# Editing a nanobody against SpoVG

The target is SpoVG, a putative septation protein from Bacillota. Its binding site combines an N-terminal strand, a C-terminal helix and nearby loop residues.

Target sequence: MNITDVRIRKVETDNRMKAIASITLDDCFVIHDLRVIQGDEHLFVAMPSRKTSTGEFKDIAHPINHDTRKELEQFVIKAYEEAE

Starting nanobody: EVQLVESGGGLVQPGGSLTLSCAASGFTISSAFMAWYRQAPGKKRELVAGIFSETRINYMDSVKGRFTISRDNAKNSVYLQMNSLRAEDTAVYYCATGLRPGPPKKGYATLRLLWGQGTLVTVSS

Predicted complex (target, then binder):
């Protein structure tokens, strides 16, 4: 399964969230509401999540292996860097 | 027209080395995401190595330390040096890029993955 498209919308806020992203998998499946977050030293990508009944947030979609996580983050961050 | 043309594939013994080349035309690679993907028989295409920026180069875990991605901006070309090859490395290797499909829009970006026709690497005794 390959990420075939990334869309970025930059956000103008005072907080660490820099952009909202959508990714397309194999030209046939879209995941919305990924977020580009400014960490202490690096940008990272937060997956879409929902608030559980206990008040915790759990991802509703996420990579399950290290190589996929790296590919996803690098591609989304690259797209963020391309935005004006 | 954007084109990516891979070359350098072939038959090699386990433990051997091979260099793949990718000639790009229709765009300048110097600021682009450039990568190698591979697809083994019956498997999905997977990212092998990618240059996301001058400081961000990524390798899949199983090839780290054995493969090296590089680019030559003057020749508009990308390379994959493959050392210590294993049977599991047998695949069609694709050069790939992420391009913006349309004019820029302030505060927005879209990158679309494009790849070439591929070059076959066979690692066998």
């Amino acid at each position: 399964m390959n990420i075939t498209d990334v869309r970025i919308r930059k956000v103008e806020t005072d907080n660490r969230m820099k952009a909202i992203a959508s990714i397309t998998l194999d030209d046939c499946f879209v995941i919305h509401d990924l977020r580009v977050i400014q960490g202490d030293e690096h940008l990272f990508v937060a997956m879409p999540s929902r608030k559980t009944s206990t008040g915790e947030f759990k991802d509703i979609a996420h990579p399950i292996n290290h190589d996929t996580r790296k590919e996803l983050e690098q591609f989304v961050i690259k797209a963020y860097e391309e935005a004006e | 027209e954007v084109q990516l043309v891979e070359s350098g594939g072939g038959l090699v013994q386990p433990g051997g080395s091979l260099t793949l080349s990718c000639a790009a035309s229709g765009f300048t690679i110097s600021s682009a995401f450039m990568a190698w993907y591979r697809q083994a028989p019956g498997k999905k295409r997977e990212l092998v190595a990618g240059i996301f920026s001058e400081t961000r180069i990524n390798y899949m875990d199983s090839v780290k330390g054995r493969f090296t991605i590089s680019r030559d901006n003057a020749k508009n070309s990308v390379y994959l040096q493959m050392n210590s090859l294993r049977a599991e490395d047998t695949a069609v290797y694709y050069c790939a890029t992420g391009l913006r499909p349309g004019p820029p829009k302030k505060g927005y970006a879209t990158l679309r993955l494009l790849w070439g026709q591929g070059t076959l690497v066979t690692v066998s005794s």

Numbering runs sequentially along each chain, without an antibody scheme. All structures here are computer models, and all effects on binding are predicted from them rather than measured.

Initially, the binder's CDR3 pairs backbone to backbone with target strand residues T4, V6, I8 and K10, while CDR1, CDR2 and part of the framework meet the helix. Each step edits the template, the best binder so far.

## Step 1: S31→N

The S31→N variant seems, in the model, to bind about as strongly as the template, which is kept. Either CDR1 residue hydrogen-bonds to target K78 through its backbone, which may explain why the side chain matters little.

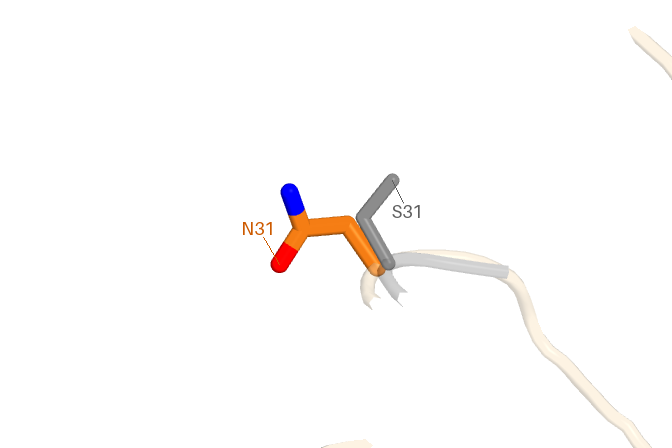
S31→N, with the old side chain gray and the new one orange; target residues, blue in other close-ups, are too distant to draw. The close-ups each come from a single predicted structure, whose polar contacts are dashed; the text goes by what most predictions agree on, which may be fewer bonds.

## Step 2: F52→Y + Y59→V + R112→P

For this variant, predicted binding strength shrinks sharply, and the edits are dropped. In the template, F52 rests against target Q74 and F75, Y59's backbone bonds to target K70, and R112 forms a salt bridge with target D27. The variant cannot be placed reliably. Proline might distort the CDR3 strand, but no edit is isolated.

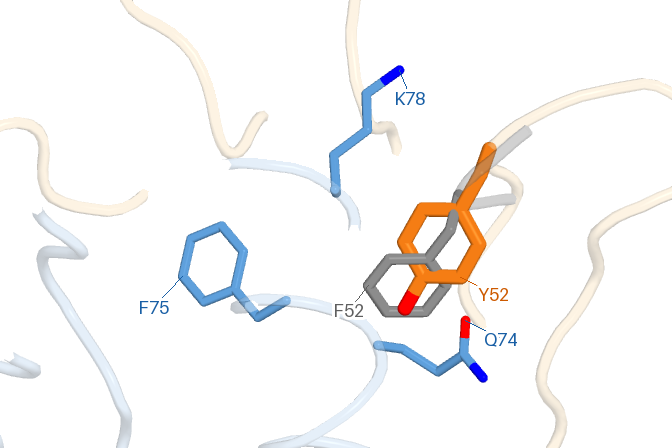
F52→Y overlaid on the earlier pose, beside target Q74, F75 and K78.

## Step 3: T55→D + Y108→D + A109→V

These edits yield a looser predicted binder, so the template stands. Binder position 55 makes no steady contact either way, and V109 keeps alanine's contacts with target I8, E82 and A83. D108 trades tyrosine's packing against target R9 for a salt bridge to target R7. Exposed charge pairs often repay little, though any of the edits could be responsible.

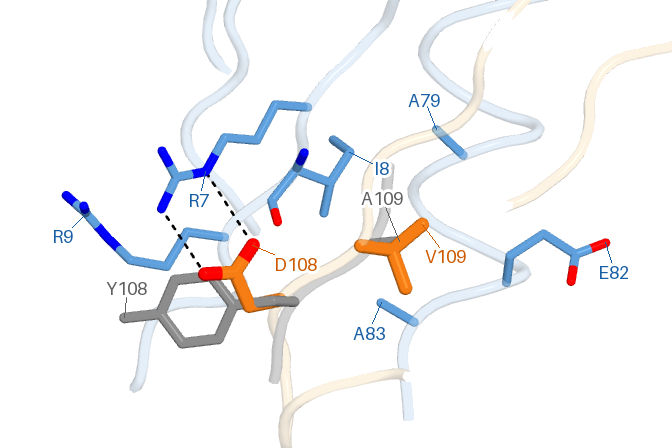
A109→V and Y108→D among target R7, I8, R9, E82 and A83.

## Step 4: R100→Q + L111→I

As modelled, this variant may well bind as tightly as the template, which stays. Q100 gives up a glancing contact with target E82. Like leucine, I111 bonds to the backbone of target V6 and lies against the helix at F75, K78, A79 and E82, suggesting that either aliphatic shape fits.

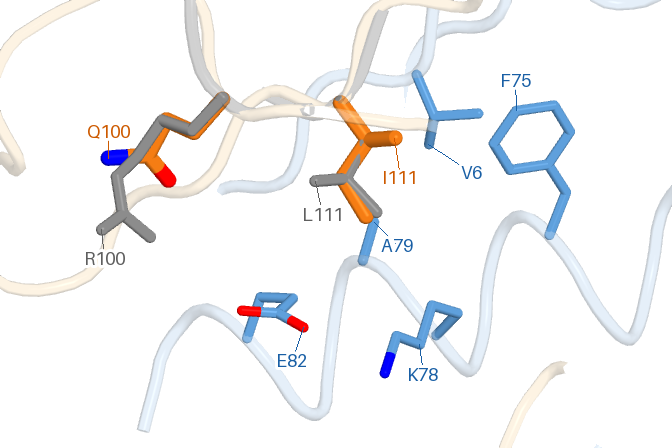
L111→I and R100→Q with target V6, F75, K78, A79 and E82.

## Step 5: F52→Y

The prediction suggests that F52→Y binds more strongly, and it becomes the template. Both rings lie against target Q74 and F75, and this CDR2 position keeps its backbone bond to target K78. Tyrosine adds a hydroxyl, but no new contact explains the gain.

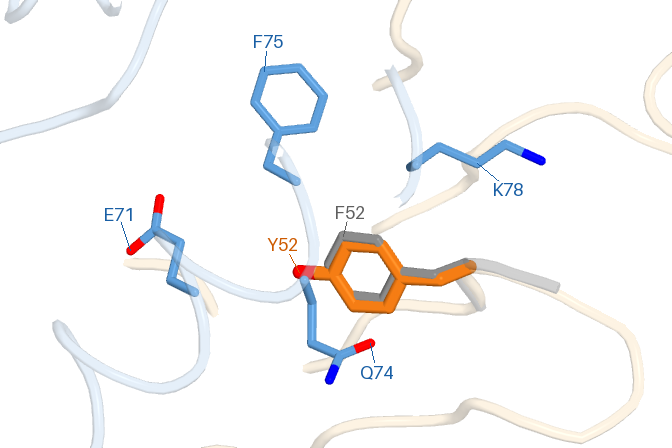
F52→Y beside target E71, Q74, F75 and K78.

## Step 6: Y52→F + P104→A

With this pair, computed binding strength falls, and neither edit is kept. F52 retains target Q74 but loses F75 and K78, while binder L113 picks up target F75. Binder position 104 only grazes target E84 before and after. Given step 5, the reversal at 52 is the likelier cause.

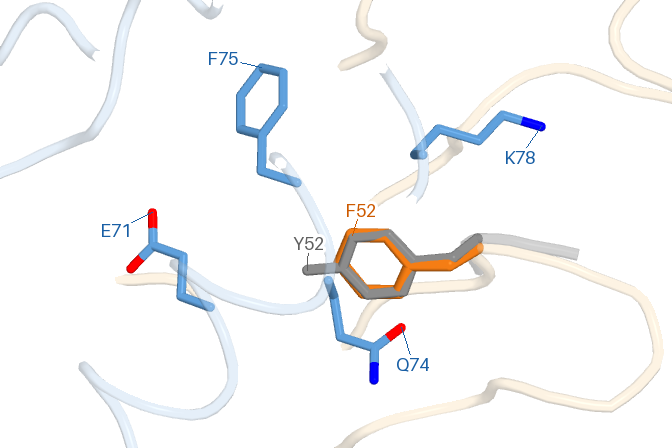
Y52→F beside target E71, Q74, F75 and K78.

## Step 7: Y108→P

Applied to the template, Y108→P yields a looser predicted binder and is set aside. Proline still touches target R9, but neighbouring binder G107 loses its backbone bond to target K10, even as binder R100 gains a bond to target E82. Proline restricts backbone angles and may strain the strand pairing.

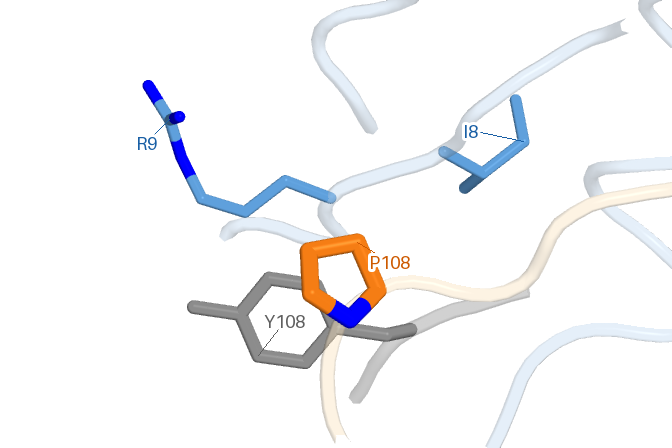
Y108→P next to target I8 and R9.

## Step 8: P104→K

Taken alone, P104→K may well match the template's predicted affinity, and it is not adopted. Proline merely brushes target E84 and lysine finds no lasting partner, so this CDR3 position appears peripheral.

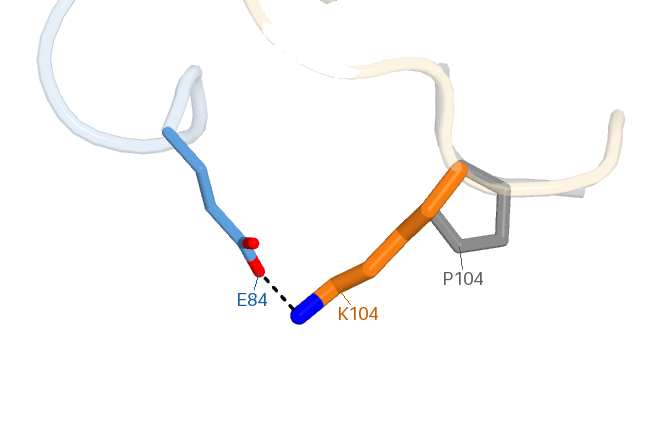
P104→K near target E84.

## Step 9: N58→L + T110→V

This variant seems to bind more strongly in the model and becomes the template. N58 hydrogen-bonds to and leans on target K70; leucine loses the bond but covers both K70 and E71. Charged side chains have hydrocarbon stems that can suit a nonpolar partner. V110, like threonine, sits against target R7 and may benefit similarly. The two contributions cannot be separated.

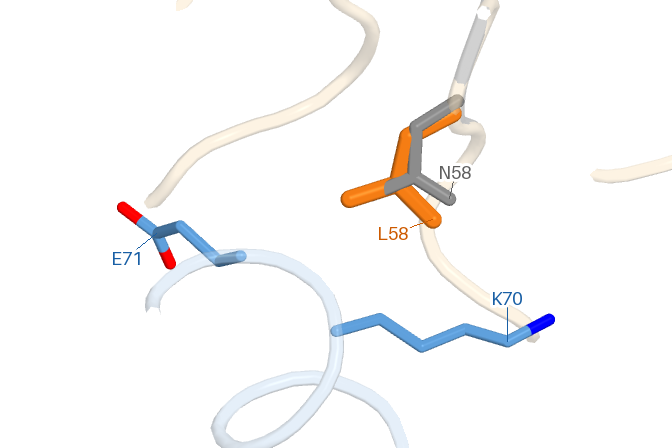
N58→L against target K70 and E71.

## Step 10: S31→Y + R56→Q + G107→Y

Here predicted binding strength drops steeply, and the template stays. Y31 keeps the backbone bond to target K78, and Y107 adds contacts with target K10 and E12. Q56, however, loses arginine's salt bridge to target E81 and hydrogen bond to target Q74. That loss is a plausible cause, although either bulky tyrosine could also carry a cost.

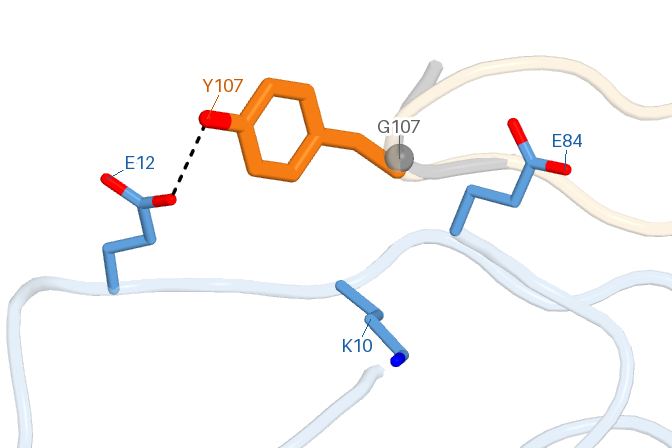
G107→Y with target K10, E12 and E84.

## Step 11: S31→N + Y52→F

Together these edits yield a looser computed binder and are dropped. Both positions keep their backbone bonds to target K78, and F52 still meets target Q74 and F75. The contacts offer no explanation, but S31→N was neutral earlier, which points toward position 52.

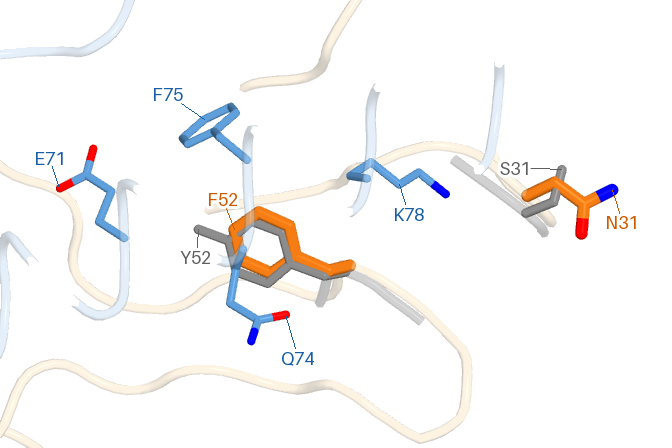
Y52→F and S31→N with target E71, Q74, F75 and K78.

## Step 12: Y52→F

Taken alone, Y52→F is expected to bind less tightly than the template, so tyrosine stays. Its contacts persist with phenylalanine, and binder L113 again reaches target F75. This isolates a preference for tyrosine in this template without revealing its cause.

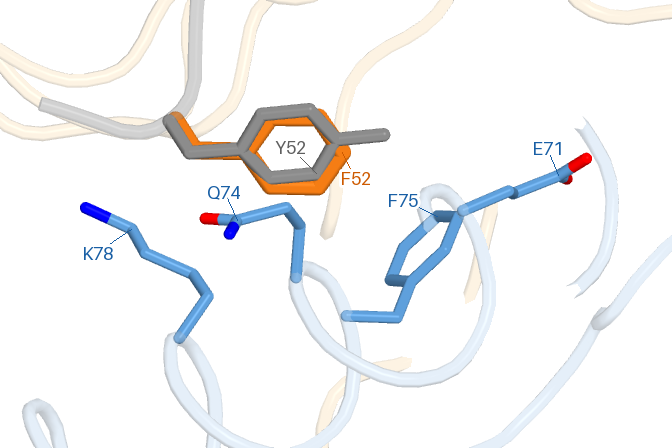
Y52→F facing target E71, Q74, F75 and K78.

## Step 13: F33→V + Y52→F + L113→I

By prediction, this variant binds more strongly, and all three edits enter the template. V33 keeps phenylalanine's contacts with target F75 and K78, and position 52 keeps its partners. I113 retains target T4 and adds I3 and F75, bridging strand and helix, while binder L111 lets go of F75. Framework residues Y37, R45 and W115 gain contacts with target E71, N2 and T4, respectively.

Since Y52→F alone was unfavourable, the gain probably comes from V33, I113 or both, perhaps through a better fit around target F75.

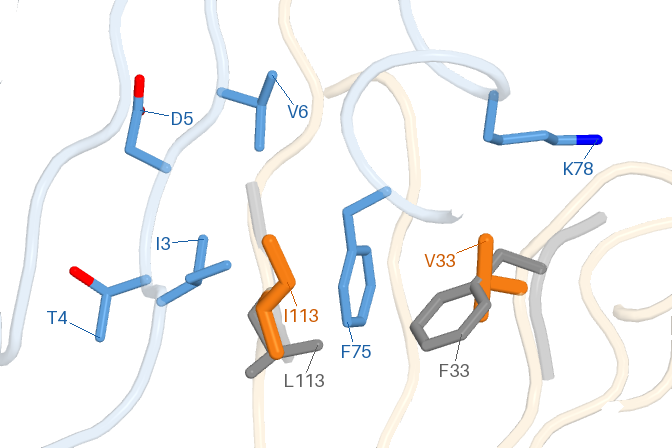
L113→I and F33→V among target I3, T4, F75 and K78.

## Step 14: R112→G

For R112→G, modelled binding strength shrinks greatly, so arginine stays. Glycine loses the salt bridge to target D27 and the hydrogen bond to the backbone of target T4. Binder R45 and G107 also lose their bonds to target N2 and K10, suggesting that a missing anchor or added flexibility loosens both ends of the pairing.

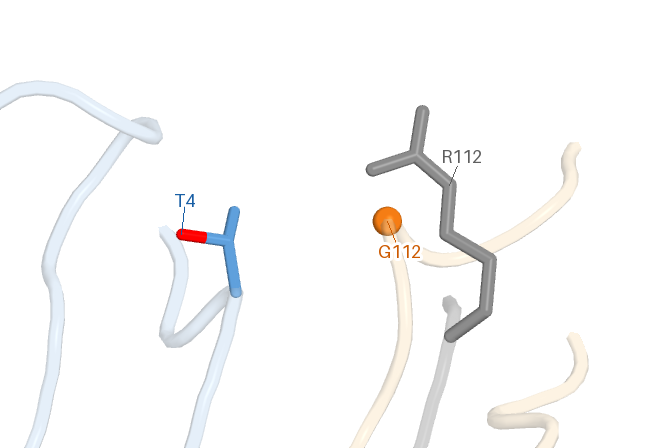
R112→G near target T4, with the old binder overlaid on the new pose.

## Step 15: R112→W

R112→W yields a far looser predicted binder and is discarded. The model finds no dependable placement, so the new contacts are unknown. Bulk apparently cannot replace arginine's charge and hydrogen bonding at target D27 and T4.

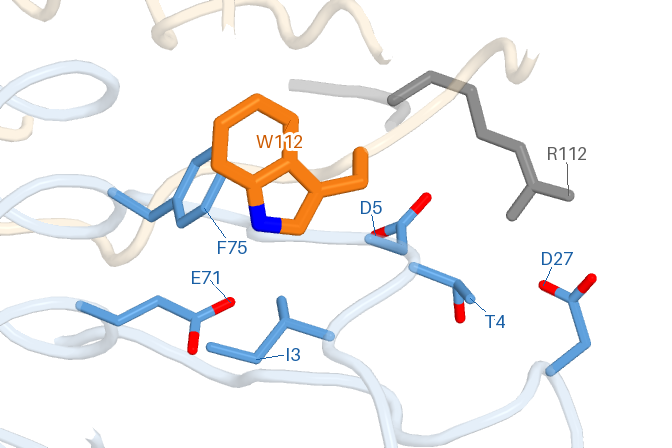
R112→W overlaid on the earlier pose, near target I3, T4, D5 and D27.

## Step 16: F52→W + Y108→D

Taken together, these edits are expected to bind less tightly than the template, and neither is kept. W52 adds packing against target K78, but binder L58 loses target E71. D108 gives up tyrosine's hydrogen bond to target R7 and only skims I8 and R9. Either edit could account for the decline.

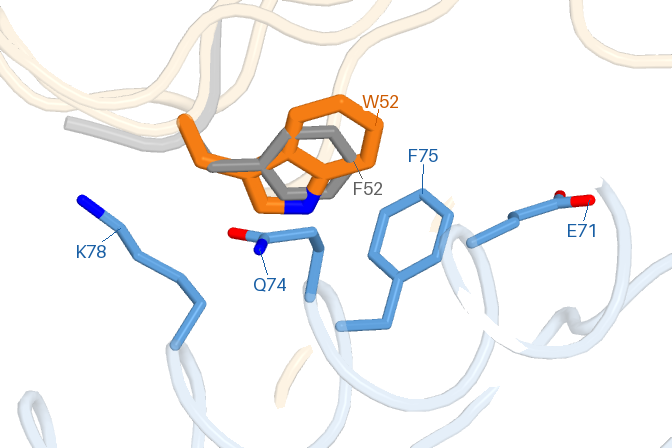
F52→W beside target E71, Q74, F75 and K78.

## The resulting design

The best design comes from step 13. It carries F33→V + N58→L + T110→V + L113→I relative to the start and is predicted to bind far more strongly.

Final sequence: EVQLVESGGGLVQPGGSLTLSCAASGFTISSAVMAWYRQAPGKKRELVAGIFSETRILYMDSVKGRFTISRDNAKNSVYLQMNSLRAEDTAVYYCATGLRPGPPKKGYAVLRILWGQGTLVTVSS

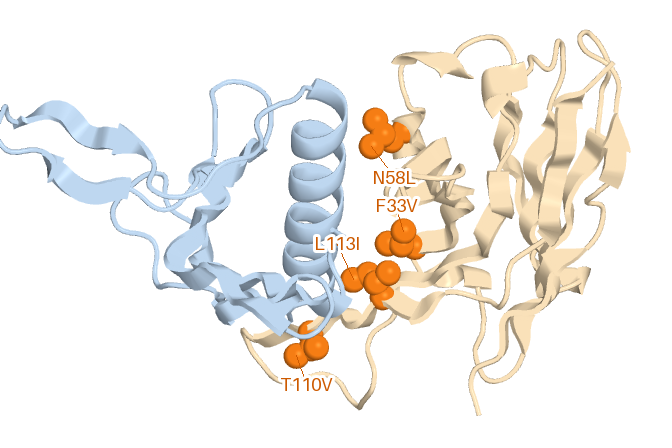
The final complex, with the target pale blue, the binder pale orange and side chains differing from the start as orange spheres.

## What SpoVG wants from a binder

The predictions favour a CDR3 whose backbone pairs with the target strand through positions 107, 109, 111 and 113. They favour arginine at binder 112, facing target D27, and probably at 56, facing target E81.

Aliphatic side chains appear to suit binder 33 and 113 around target F75, 58 against target K70 and E71, 110 against target R7, and 111 along the helix, though this evidence comes from combined edits. At binder 52, an aromatic ring covers target Q74 and F75. Tyrosine beats phenylalanine in direct comparisons but is untested alongside V33 and I113.

Binder positions 31 and 104 tolerate asparagine and lysine, respectively. The predictions argue against proline at 108, less certainly against aspartate there, and most firmly against replacing R112.